Interviewer: How does a binder grip a surface where charged side chains lie among small hydrophobic patches?

Designer: That is the problem this mostly helical site poses on a YfbR-like 5'-deoxynucleotidase from Rhodobacterales. Every structure and every verdict on binding here is computed, not measured.

Interviewer: The target reads: MNQAKAWLAGFVRRWHTHPILSATVDPIDGHSARVAILILQLRPDASAALLRAALLHDLGEFAVGDLAAPVKMRHPELYAAAGALEREAIEDLGFRFPDLDPAEVALLKLCDGIDAYLWALHHRPDVVCAHPGWIAHFDRLAVRAEDLGLRPEFEALVEGVRAGVF

The starting 89-residue minibinder reads: QVYSVSGSSISEETLEILEELVERLKKAKDDKELIVKTYREILDIVEEVAKESGASYADVELDFDYPSNSEENYVFLFIEFDGHSYVFV

Structure prediction before any mutation:
């Protein structure tokens, strides 16, 4: 096995089926690092297991590809099979995906969605602010955040990116 | 638990069925066949409700994970019809 294979897997790009965001350069390793940073910002006492999960969660896409979410959502068998193959690919790289409790899974999935939303907002605010699909995506994230007691923090992140103040 | 963002286009009876299916997913552990079957039942119900209500738009997001150190799986189900939203957690 190539000893650099895991490192190389981080260069796989996101958004390649997206008609607008495919023009952006979003490698998996950058995305994964941003998700880990969001977790730490929202839960400073996050477990090492949760942070490892954030770094690893998309690393299997080099082997399976990045199936568009609408395709997976309409085909339950494909959804289940792709997830299993992605986890297998991570294990083939020599990692064991961490065991997380349901609250940790919820936070990981929230931060994964927040990163995608903020990426889109940062690069194409004109699209994100006007398109019904992105407005619905904001609403879903707000509900996820509220379930975890993090809605004000989520909204502050969105406002910060929208304002563009560094 | 079920949240409604605005009014309801889904009957109380249908909401109870969706809650039962979500509970089934929570307790399915790693039973792949049960998970796929249950997800398909959810999709069929959402499609039927959208059709019956005359909705011009319906969207479903199901997030699922089966952590090995828990009695229950993580489940998040979001359903939207023409501005009516429902969340099951």

Each round mutates the binder's baseline, the best design so far. Does it bind more tightly with tyrosine in place of Asp59 and tryptophan in place of both Phe64 and Asp65?

Designer: No, predicted binding is far weaker. Asp59 pairs with target Arg140, Asp65 rests on target Val105, and Phe64 only grazes the surface. The variant has no reliable pose, so lost charge and added bulk are only suspects.

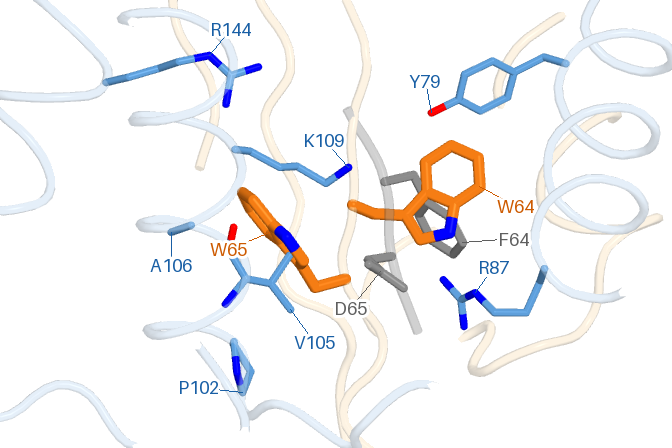
Tryptophans 64 and 65 overlaid on the earlier pose near target Tyr79 and Val105, with old side chains gray, new ones orange and target residues blue. Here and below, any dashes link polar atoms that lie close in one sampled model; some don't hold up in repeat predictions, and the text doesn't count them.

Interviewer: Do valine in place of Phe64 and glutamate in place of Phe76 improve affinity?

Designer: Yes, predicted affinity improves, making this the baseline. Phe76 merely lies against target Arg144, whereas glutamate forms salt bridges with both that arginine and Arg140. Val64's backbone hydrogen-bonds to target Tyr79. Together they seem to outweigh the bonds that binder Asp63 and Tyr74 lose to Arg144.

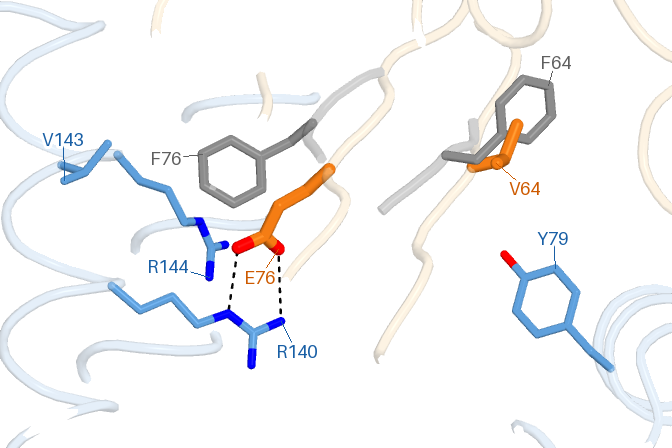
Glu76 and Val64 with target Tyr79, Arg140 and Arg144.

Interviewer: Is it likely to hurt to put phenylalanine in place of Val2, asparagine in place of Val60 and phenylalanine in place of Leu62?

Designer: Yes, it likely hurts. Position 60 loses its packing on target Met73, perhaps because asparagine suits a greasy neighbor poorly. Position 62 loses its backbone hydrogen bond to target Tyr79, while position 2 stays uninvolved.

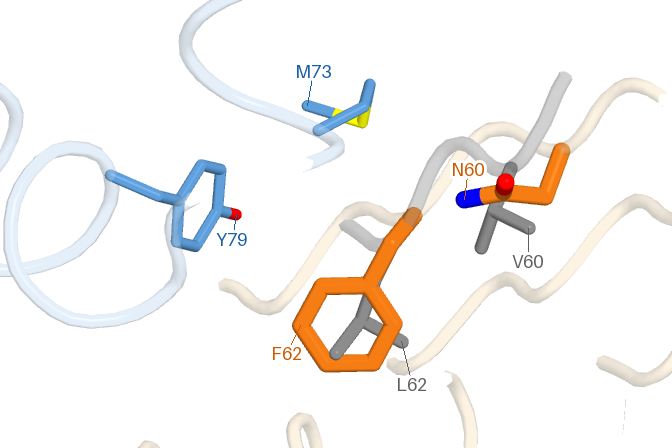
Asn60 and Phe62 with target Met73 and Tyr79.

Interviewer: Where does tyrosine in place of Val36 stand?

Designer: Behind the baseline, as modelled. Valine, in the second helix, touches target Pro76 and Glu77. Tyrosine keeps only the proline, and binder Arg40 loses its salt bridge to Glu77. In this setting the ring may disturb its neighbors.

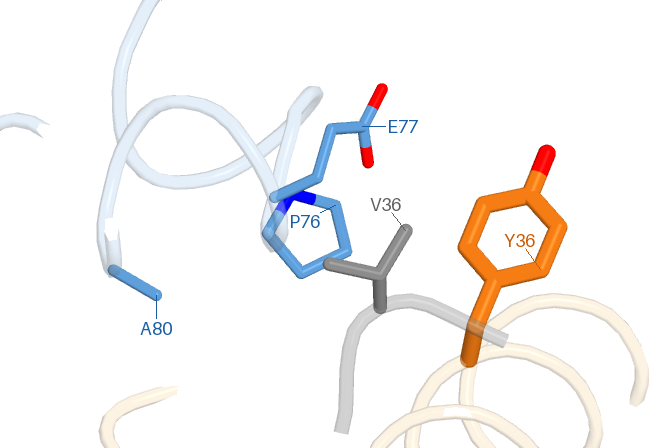
Tyr36 with target Pro76 and Glu77.

Interviewer: Is binding tighter with glutamine in place of Arg40 and methionine in place of Tyr74?

Designer: No, predicted binding is essentially unchanged, so the baseline stays. Glutamine gives up the bridge to target Glu77. Methionine keeps target Val105 and Ala106 while trading Lys109 for Pro102. Gains and losses may cancel.

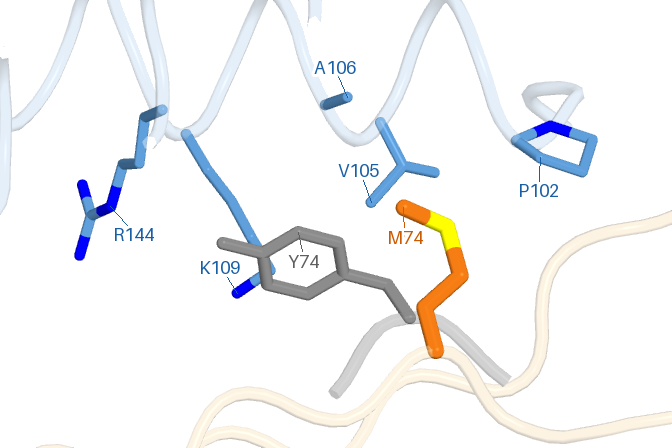
Met74 with target Pro102, Val105, Ala106 and Lys109.

Interviewer: Does affinity improve with arginine in place of both Gln1 and Ser68, and asparagine in place of Glu80?

Designer: Yes, computed affinity rises, and all three are kept. Arg1 gains a salt bridge to target Asp147. Arg68 turns serine's hydrogen bond with target Asp99 into another bridge, despite the like charge of target Arg96 nearby. Position 80 stays marginal. Charge pairing plausibly explains the gain.

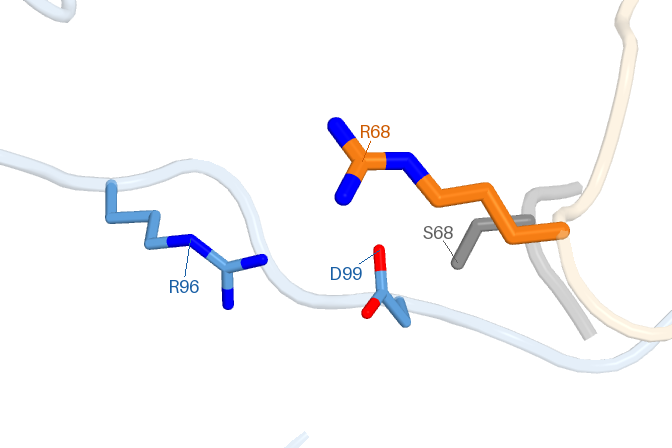
Arg68 with target Arg96 and Asp99.

Interviewer: Would proline in place of Arg68, phenylalanine in place of Glu76 and tyrosine in place of Phe78 hurt?

Designer: Yes, they are expected to. The bridges from 68 to target Asp99 and from 76 to both target arginines vanish, while either ring at 78 rests on Arg140. Binder Glu61 and Asp63 pick up target Arg144, apparently without compensating.

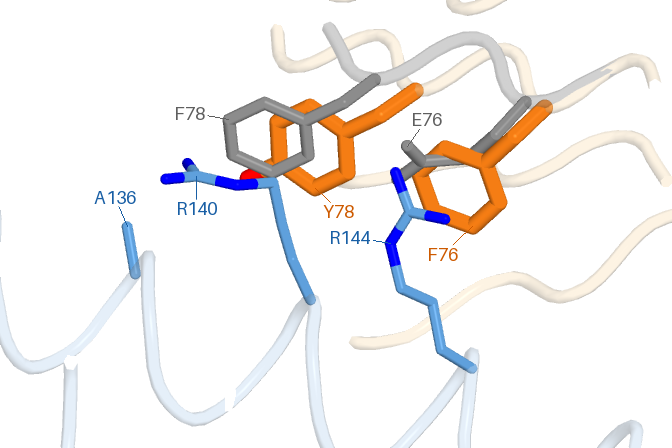
Phe76 and Tyr78 with target Arg140 and Arg144.

Interviewer: Where does threonine in place of Pro67 rank?

Designer: Ahead in the predictions, so it becomes the baseline. This loop position leaves target Asp101, Pro102 and Val105 for Arg87, and binder Arg68 no longer sits near target Arg96. Removing proline's rigid ring may let the loop settle better.

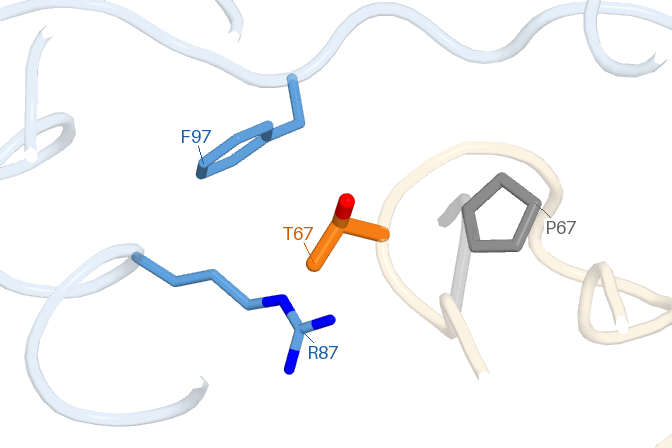
Thr67 with target Arg87 and Phe97, the old binder overlaid on the new pose.

Interviewer: Does histidine in place of Glu61 give tighter binding?

Designer: No, modelled binding is weaker. Both side chains reach from the second strand to target Met73 and Arg140, but only glutamate forms a salt bridge with the arginine. The negative charge seems to be what counts.

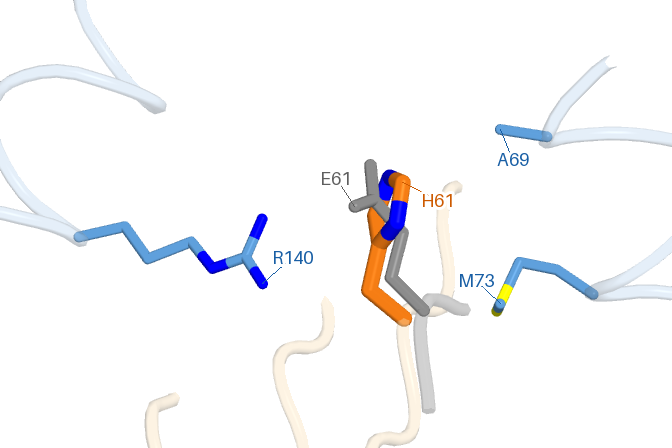
His61 with target Met73 and Arg140.

Interviewer: Does leucine in place of Val36 improve affinity?

Designer: No, predicted affinity drops. Leucine touches target Pro76 and Glu77 just as valine does, so the contacts don't explain it.

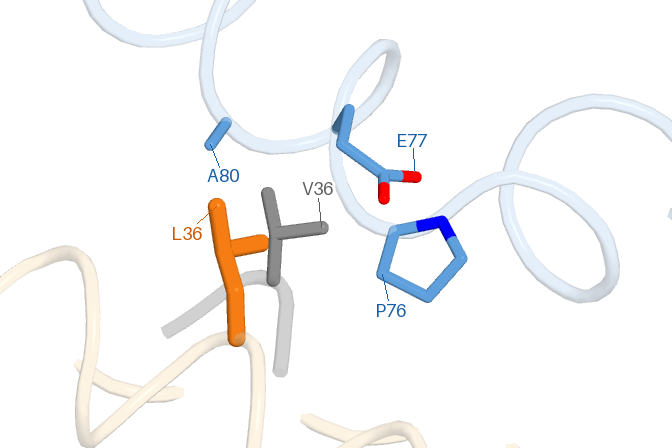
Leu36 with target Pro76 and Glu77.

Interviewer: Is there likely harm in lysine in place of Val5, tyrosine in place of Val36 and aspartate in place of Glu47?

Designer: No, they should actually help, and they enter the baseline. Lysine turns simple packing on target Asp139 into a salt bridge. Tyr36 now lies on target His75 and Glu77, binder Lys32 also reaches Glu77, and position 47 makes no lasting contact. Since tyrosine alone lost earlier, its companions or the intervening mutations probably matter.

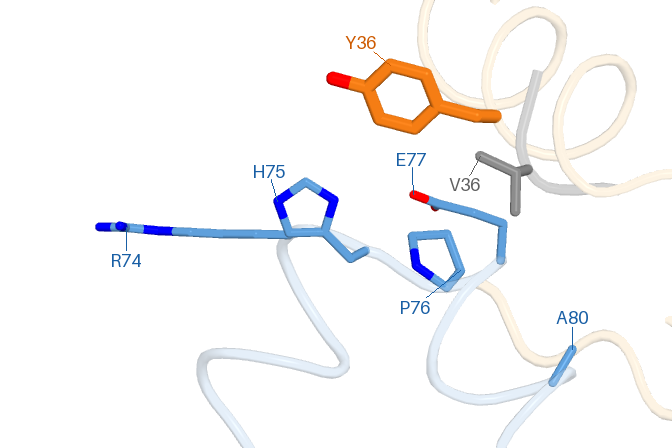
Tyr36 with target His75, Pro76 and Glu77.

Interviewer: Where does phenylalanine in place of Tyr57 stand?

Designer: Far behind, by the computation. Neither loop residue holds the target steadily, yet the pose shifts and binder Lys32 and Ile35 leave target Glu77. The hydroxyl might support the binder's own structure, but the contacts cannot show that.

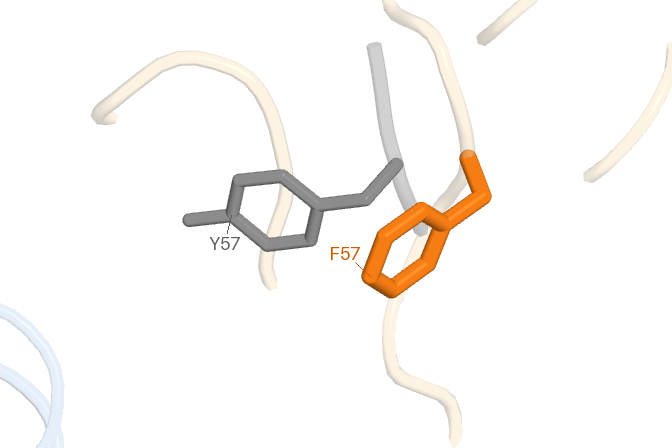
Phe57, with the old binder overlaid on the new pose and no target residue close enough to draw.

Interviewer: Is binding tighter with valine in place of Arg68, serine in place of Glu76 and threonine in place of Val87?

Designer: No, it is predicted to be much weaker. Short, neutral serine loses the bridges to target Arg140 and Arg144. Position 68, by now resting on target Phe97, loses that contact, and position 87 loses Arg140. The blame cannot be divided.

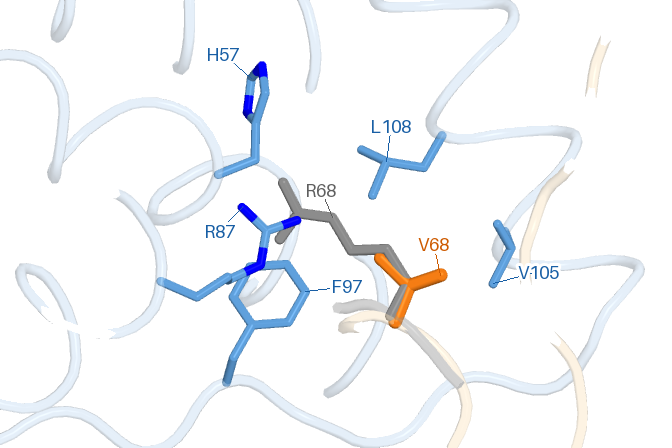
Val68 with target Phe97 and Val105.

Interviewer: Do alanine in place of Leu43, phenylalanine in place of Tyr57 and valine in place of Glu72 improve affinity?

Designer: No, computed affinity falls sharply. None of the original three grips the target. Phe57 now touches target Pro132, but the pose shifts and binder Tyr39 loses its hydrogen bond to target Met73's backbone. Phe57 is a suspect, given its result alone.

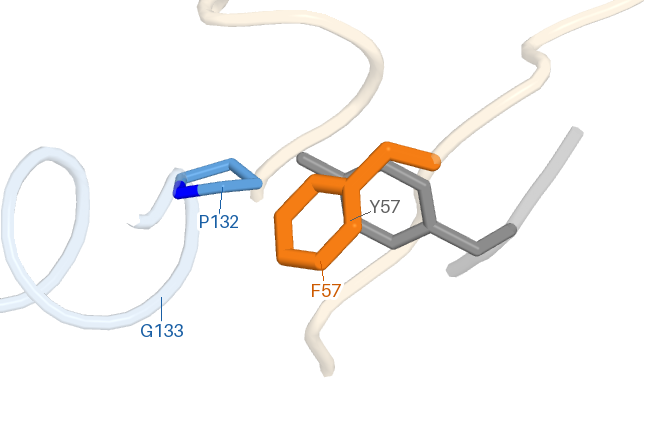
Phe57 with target Pro132 and Gly133, the old binder overlaid on the new pose.

Interviewer: Is leucine in place of Ser70 likely to hurt?

Designer: Yes, it probably does. Serine hydrogen-bonds to target Asp99 through both side chain and backbone. Leucine keeps neither bond and the pose shifts, suggesting that this small polar residue anchors the loop.

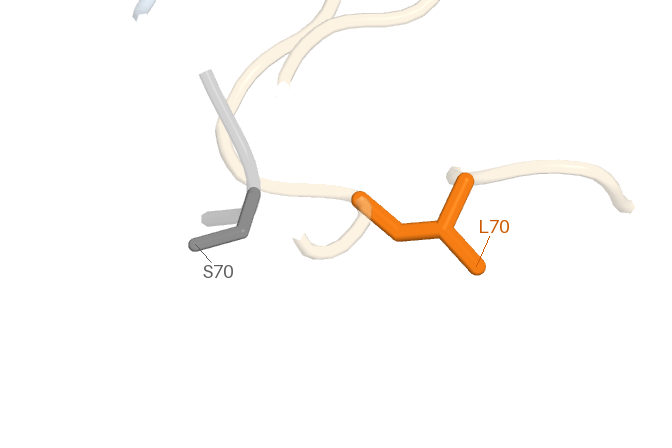
Leu70, with the old binder overlaid on the new pose and no target residue close enough to draw.

Interviewer: Where does lysine in place of Glu48 rank?

Designer: Level with the baseline in the predictions, and it is not kept. Neither residue engages the target steadily, which may be why this helix position tolerates a reversed charge.

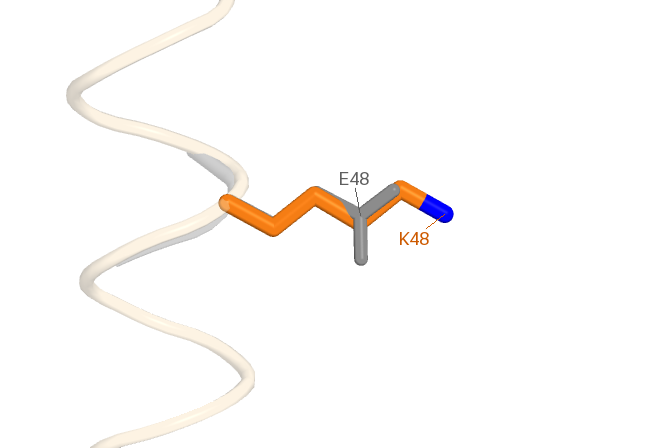
Lys48, with no target residue close enough to draw.

Interviewer: Does the binder hold more tightly with arginine in place of Ile17, glutamine in place of Tyr39 and alanine in place of Leu43?

Designer: No, predicted binding weakens. Tyr39 covers target Arg74 and Pro76 and bonds to Met73's backbone. Glutamine bonds to target Lys72's backbone instead and loses Arg74. Positions 17 and 43 contribute little contact, so the missing ring is a plausible cause, though not isolated.

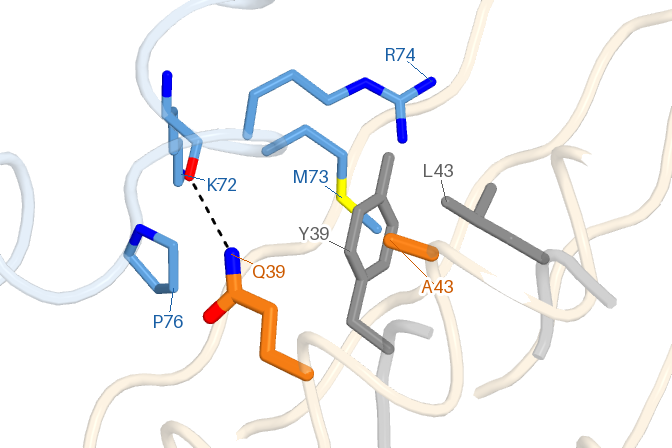
Gln39 and Ala43 with target Lys72, Met73, Arg74 and Pro76.

Interviewer: Which design is best overall?

Designer: The baseline from the round introducing Lys5, Tyr36 and Asp47. It is predicted to bind far better than the start, with a confidently modelled interface: RVYSKSGSSISEETLEILEELVERLKKAKDDKELIYKTYREILDIVDEVAKESGASYADVELDVDYTRNSEENYVELFINFDGHSYVFV

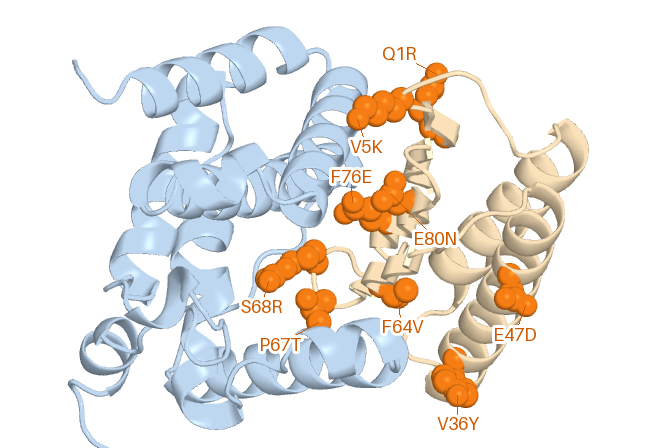
The final complex, with the target pale blue, the binder pale orange and side chains that differ from the start as orange spheres.

Interviewer: What does this target want from a binder?

Designer: The predictions favor matched charges: glutamates at binder positions 61 and 76 facing target Arg140 and Arg144, aspartates at 63 and 65 facing target Lys109, and positive residues at 1 and 5 facing target Asp147 and Asp139. They favor binder Tyr39 against target Pro76, with Phe78 and Val87 packed along target Arg140. The binder's loop does best with threonine at 67, a long arginine at 68 and a hydrogen-bonding serine at 70.

They argue against removing the acids at 61 and 76, loading the second strand with bulky aromatics, or stripping Tyr57 of its hydroxyl. Tyrosine at 36 appears only in some settings to be an asset, so it should be judged with the rest of the sequence.